# Recognition of a DUF2007 domain by a minibinder

The target was the DUF2007 domain-containing protein from a Chitinophagales bacterium.

Target sequence: MDTEWIKVYETSKPHQAAMVQSILEEHNIKAVILNQQDSSYITIGEVAVYVSIEQAAEAYVIIDNQPL

Starting binder sequence: EEEKEKKETKEEKKKRLIAILKKMLKVFFSFIGNDEASEELEEKFEEIFENAEDEEEFVEEIEKAIGSGSRRVKRKLRRLFRLVKEIKEKILKD

Structure prediction before any mutation:
Amino acid sequence: MDTEWIKVYETSKPHQAAMVQSILEEHNIKAVILNQQDSSYITIGEVAVYVSIEQAAEAYVIIDNQPL
Amino acid sequence: EEEKEKKETKEEKKKRLIAILKKMLKVFFSFIGNDEASEELEEKFEEIFENAEDEEEFVEEIEKAIGSGSRRVKRKLRRLFRLVKEIKEKILKD
């Protein structure tokens, strides 16, 4: 695997992470969600969106321009 | 034997890092409402990024250059520094 993943967005709301992923995919950026919210330890877990390091700058741009 | 037959040279890695940095700086300038602020700021950012070892130093130097120190700006600068540092480490890794 030659692709390295980097976290570009983090939220406590899974809905927002899914929105970010959808937006990134609309711009042809592959995005992966890692949900760290465990059912037995729900309160603190974060949901993170990862992209490849090569697309991190574009993802950062796109995410920062969104009214989230 | 190695899956990575074509290893990036040190200079190719630097070029890739600089290209990524420039894209991120453009987002930051757009955020502060100064899209085309100046080539001076871009040169200053690049210099500060290459020389900064410390998140606080990076934030402080950039805030001085842009003349703004709001909490939103500071928060975005900290995020930008951390992201760029992580990218730098991954790209320049061995």

All structures and binding effects described here were computed, and none was measured.

## Binder helices 4 and 1

The first trial made the edit I87M in binder helix 4. The starting design had no reliably modelled binding position, so I87 had no identifiable partners. Predicted affinity was essentially unchanged. Exchanging one hydrophobic side chain for another left the placement just as uncertain, and the starting design remained the reference, the best design so far.

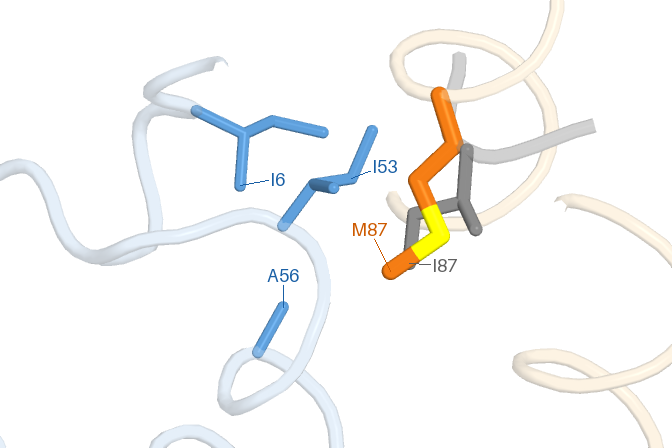
I87M near target I6, I53 and A56, with the old side chain gray, the new one orange and target residues blue. In every panel, a dashed line is a polar contact in that particular model; the description keeps to bonds found in a majority of the models.

Trial 2 introduced L80M in the same helix, where the leucine likewise had no assignable contacts. Predicted affinity was higher, and this design became the reference. The complex now had a defined arrangement, with M80 against target Y60. Methionine's flexible, unbranched chain may have fitted the aromatic ring better than leucine did.

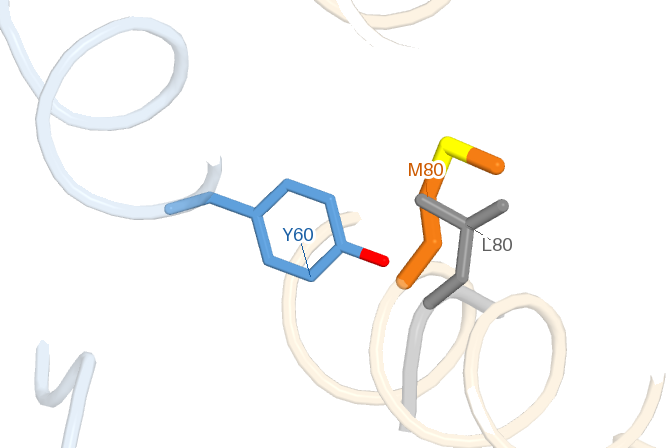
L80M beside target Y60.

In binder helix 1, F28 only grazed target Y60 and V61, and trial 3 tested F28H. The edit lowered predicted affinity and left the binder's placement uncertain. Such light contact hardly explained the loss, but the more polar histidine may have disturbed hydrophobic packing within the binder.

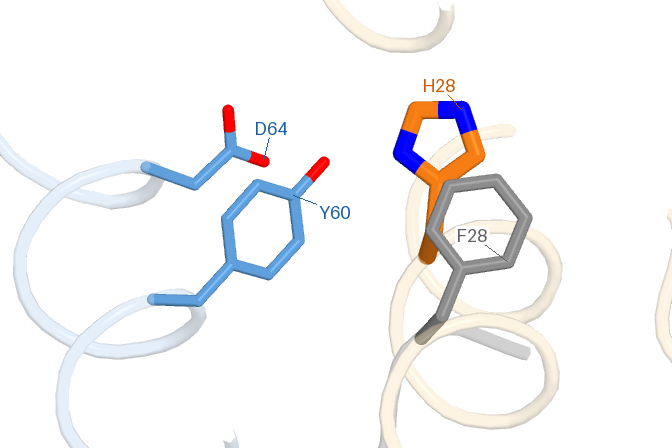
F28H near target Y60 and D64.

## The target's strand and the D64 region

Binder K90, in helix 4, lay against target W5 and I6 and hydrogen-bonded to the W5 backbone. With K90P in trial 4, predicted affinity was lower. No dependable complex emerged. Proline lacks a backbone amide hydrogen and probably distorted the helix where it met the target's strand.

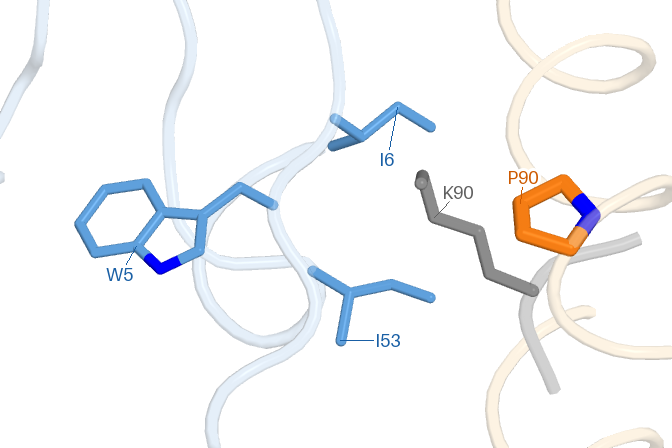
K90P with target W5, I6 and I53.

Trial 5 combined K76E and L83F in helix 4. K76 had formed a salt bridge with target D64 and a hydrogen bond from its own backbone to target Y60, while L83 sat among target I6, V8, A56 and Y60. Predicted affinity was far lower, and the binder could no longer be placed reliably. Glutamate may have repelled D64, or phenylalanine may have crowded the space between strand and helix; the trial could not separate the two.

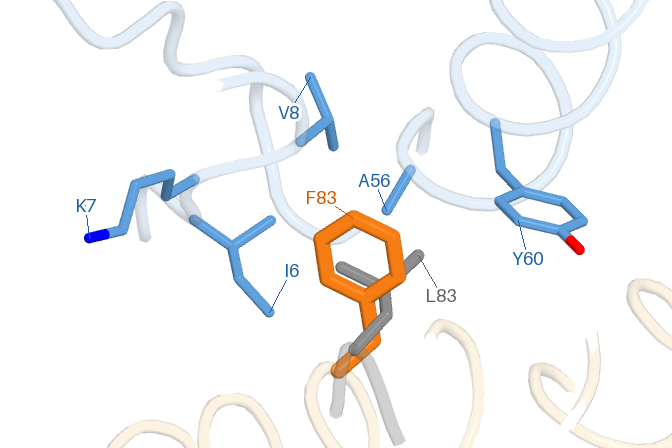
L83F, overlaid on the reference's pose, among target I6, K7, V8, A56 and Y60.

Trial 6 made E1N, L83I and E86Q. Binder E1 was in a loop without a lasting target partner, L83 occupied the site just described, and E86 touched target I6. Together the edits gave higher predicted affinity, and all were carried forward. N1 stayed free, I83 kept target V8 and Y60, and Q86 lay along target I6 and K7, hydrogen-bonding to the K7 backbone. Glutamine can donate a hydrogen bond where glutamate cannot, a plausible advantage beside a strand, although no edit was tested alone.

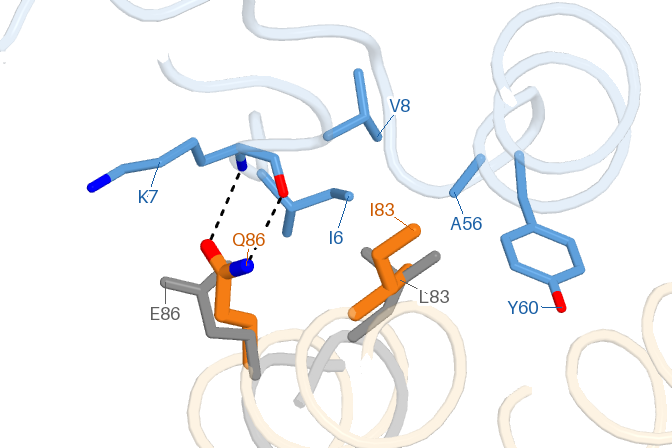
L83I and E86Q with target I6, K7, V8, A56 and Y60.

## Target V61 and the patch around I53

Trial 7 paired E5F, at a binder loop position clear of the target, with V27A in helix 1, where the valine touched target V61. Predicted affinity was again higher, making this the reference. F5 found no steady partner, and A27 still reached V61. Elsewhere, binder K76 gained a hydrogen bond to the target D64 backbone, R82 a salt bridge with target E10, and K90 a contact with target I53. The smaller alanine may have let the helices settle closer, though E5F could also have contributed.

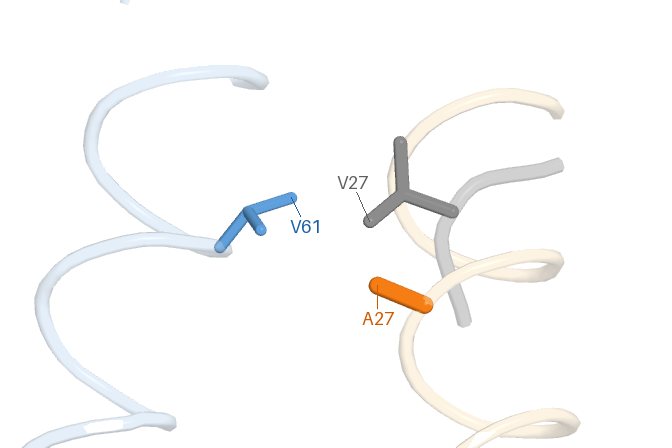
V27A beside target V61.

Binder K90 now rested on target E4, I6 and I53, and trial 8 tested K90I. Predicted affinity was about the same, so the reference stood. Isoleucine retained E4 and I53 but not I6, suggesting that the position did not require a positive charge.

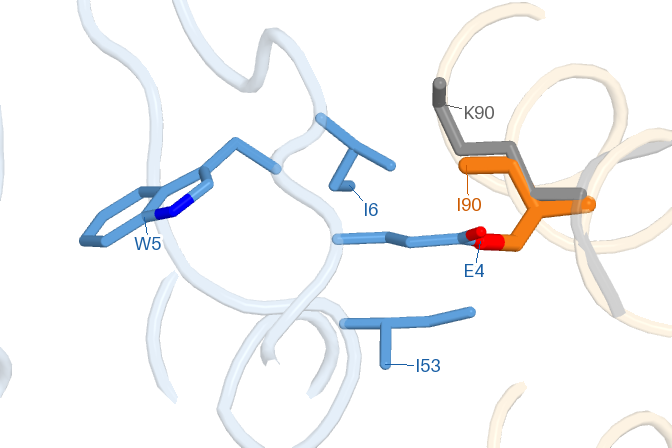
K90I with target E4, W5, I6 and I53.

K76L, I87F and K90W came together in trial 9. Binder K76 had engaged target Y60 and D64, I87 had touched target I6 and I53, and K90 shared those two along with target E4. The result was a much lower predicted affinity, with no trustworthy arrangement of the complex. Aromatic rings on adjacent helical turns may have overfilled the patch, but the effect of K76L could not be separated from theirs.

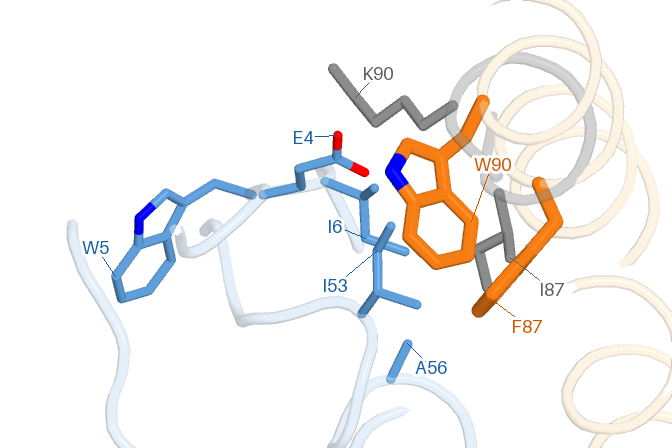
K90W and I87F, overlaid on the reference's pose, near target E4, W5, I6, I53 and A56.

Trial 10 placed E3P in the binder's N-terminal loop, where E3 had no regular contact with the target. Predicted affinity held level, and the edit was not kept. P3 was equally detached, and a loop probably accommodated proline more easily than a helix. A salt bridge between binder R16 and target E54 disappeared without evident cost.

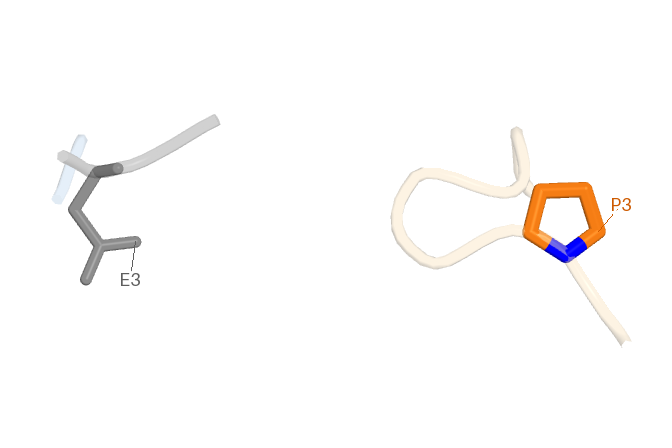
E3P, with the old binder overlaid on the new pose and no target residue close enough to draw.

## Along the target helix and the adjoining strand

Trial 11 made A27L and R79Y. Binder A27 had touched target V61, while R79, in helix 4, lay against target Y60 and I63 and formed a salt bridge with D64. Predicted affinity was lower for the pair. L27 added target A57, but Y79 kept only Y60. Binder I83 also lost target V8, and the K76 and R82 interactions gained in trial 7 vanished. Added bulk may have pushed the surfaces apart, with the missing charge at 79 another possible cause.

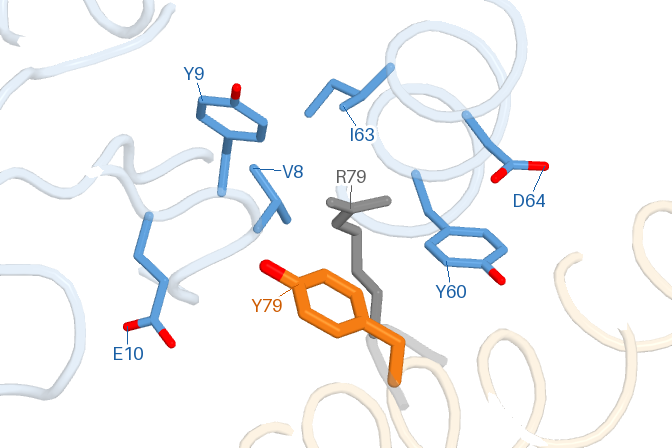
R79Y near target V8, E10, Y60, I63 and D64.

In trial 12, M24Y replaced a helix 1 residue touching target A57 and Y60, and I83Y replaced one touching target V8 and Y60. Predicted affinity was far lower, and the binder had no well-defined position. As in trial 5, an aromatic ring at 83 accompanied a large loss. This suggested limited room there, although a second edit was present each time.

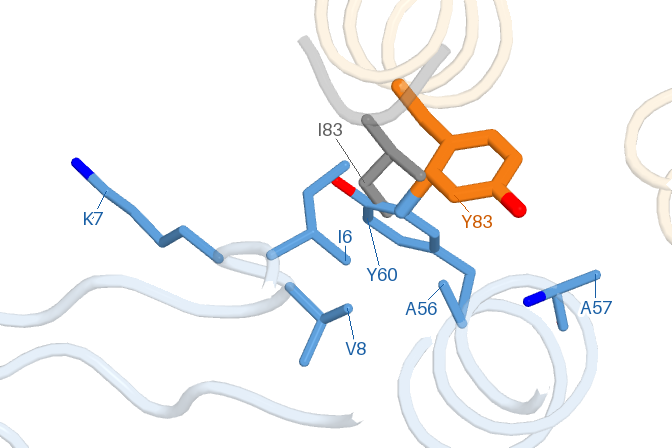
I83Y among target I6, V8, A56, A57 and Y60.

Trial 13 tested K76R, at the binder lysine engaging target Y60 and D64, with I87Y, at the isoleucine touching target I6 and I53. This variant had lower predicted affinity. R76 reproduced the lysine's interactions, whereas Y87 lost I6. Binder K90 also left I6 and I53, hydrogen-bonding to the target W5 backbone instead. Tyrosine was thus the likelier cause, perhaps by displacing this end of helix 4.

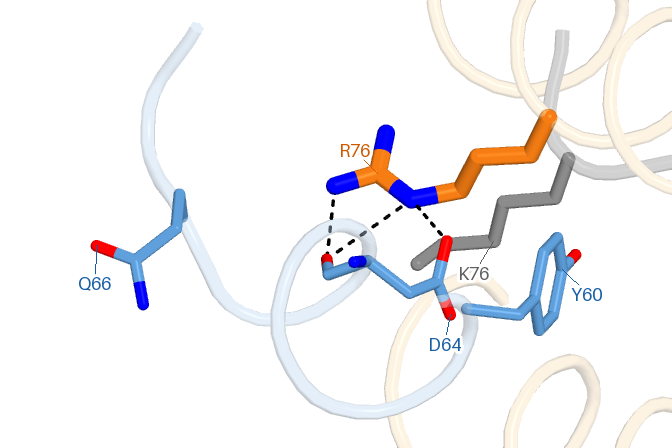
K76R with target Y60, D64 and Q66.

M24L, R79M and I87M made up trial 14. Binder M24 had contacted target A57 and Y60, R79 target Y60, I63 and D64, and I87 target I6 and I53. Predicted affinity was lower than the reference's. L24 preserved its partners, but M79 kept only Y60 and M87 only I53. The loss of the salt bridge from 79 echoed trial 11 and may have mattered. I87M had been neutral earlier, but in a design with no defined interface, so it could not be excluded.

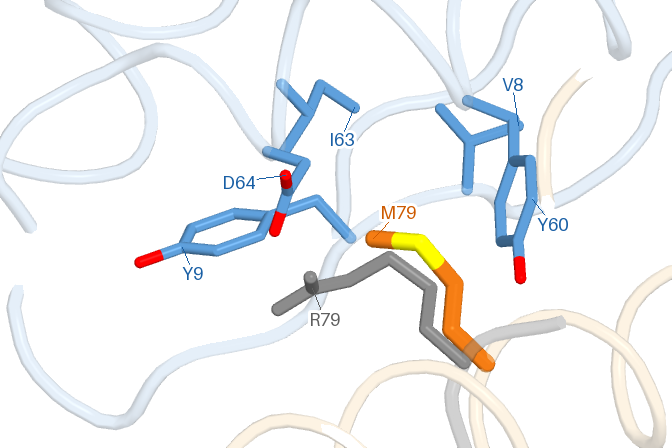
R79M near target V8, Y60, I63 and D64.

Trial 15 made K76A alone, at the binder residue that bonded to target D64 through its side chain and to target Y60 through its backbone. Predicted affinity scarcely changed, and the reference was retained. Alanine lost D64 but kept the backbone hydrogen bond, while binder A27 gained target Y60 and F31 gained D64. The lysine's salt bridge therefore appeared dispensable, and its removal alone was unlikely to explain trials 5 and 9.

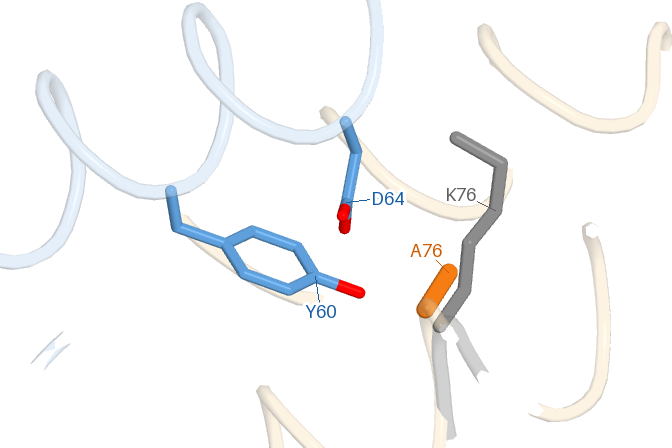
K76A beside target Y60 and D64.

## The edges of the interface

Trial 16 combined I20R and F28T in helix 1 with K90E. Binder I20 had brushed target I53 and A57, F28 by now had no persistent target contact, and K90 rested on target E4, I6 and I53. Predicted affinity was far lower. The binder shifted, and although R20 formed a salt bridge with target E54, binder Q86 lost target K7. E90 brought its negative charge close to target E4. That repulsion was a plausible cause, as was weaker internal packing from another polar residue at 28.

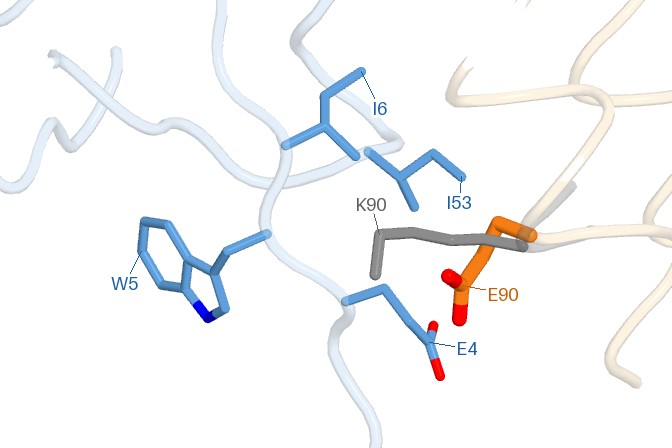
K90E with target E4, W5, I6 and I53.

Trial 17 introduced E2P in the binder's N-terminal loop and F31V in helix 1. Neither original residue touched the target consistently. Predicted affinity was higher, and both edits were kept. P2 remained free, but V31 nestled against target Y60, V61 and D64. Binder I20 gained target I53, M24 gained A56, and A27 moved off V61 and gained A57. The smaller valine probably let helix 1 seat better, although its effect was not isolated from that of E2P.

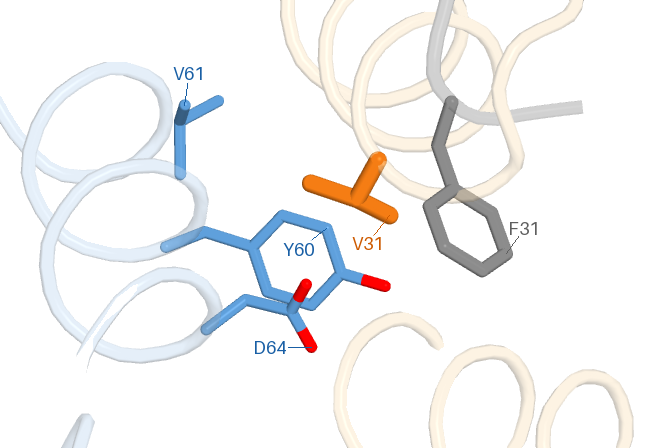
F31V near target Y60, V61 and D64, with the old binder overlaid on the new pose.

## What the target favors

The design from trial 17 was the best overall, with a confidently modelled interface and far higher predicted affinity than the start. It carried E1N, E2P, E5F, V27A, F31V, L80M, L83I and E86Q.

Final binder sequence: NPEKFKKETKEEKKKRLIAILKKMLKAFFSVIGNDEASEELEEKFEEIFENAEDEEEFVEEIEKAIGSGSRRVKRKLRRMFRIVKQIKEKILKD

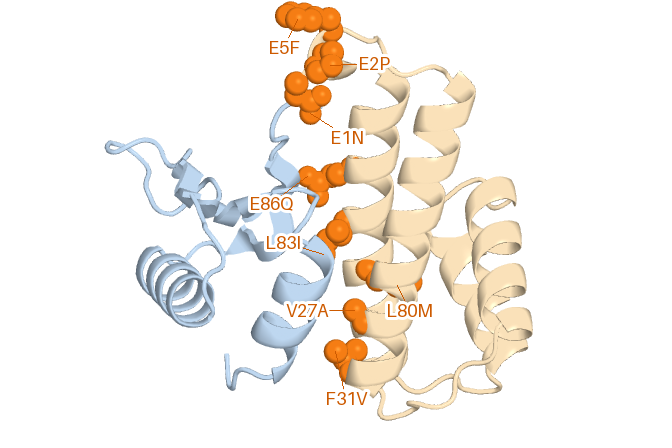
The final complex, with the target pale blue, the binder pale orange and side chains that differ from the start as orange spheres.

The predictions favored a mostly hydrophobic interface centered on target Y60, with methionine at binder position 80 the only gain traced to a single edit. Binder helix 1 covered the target helix with M24 and the small A27 and V31, while I20 reached target I53. In helix 4, the preferred designs had aliphatic I83 against target V8 and Y60, and I87 against target I6 and I53.

Around this core, the predictions favored glutamine at binder position 86, bonding to the target K7 backbone, and arginine at 79, pairing with target D64. Binder position 76 tolerated alanine, and 90 tolerated isoleucine. They disfavored proline at 90 and histidine at 28. On the weaker evidence of combined edits, they also argued against aromatic bulk at binder positions 24, 79, 83, 87 and 90, and against acidic residues at 76 and 90, facing target D64 and E4.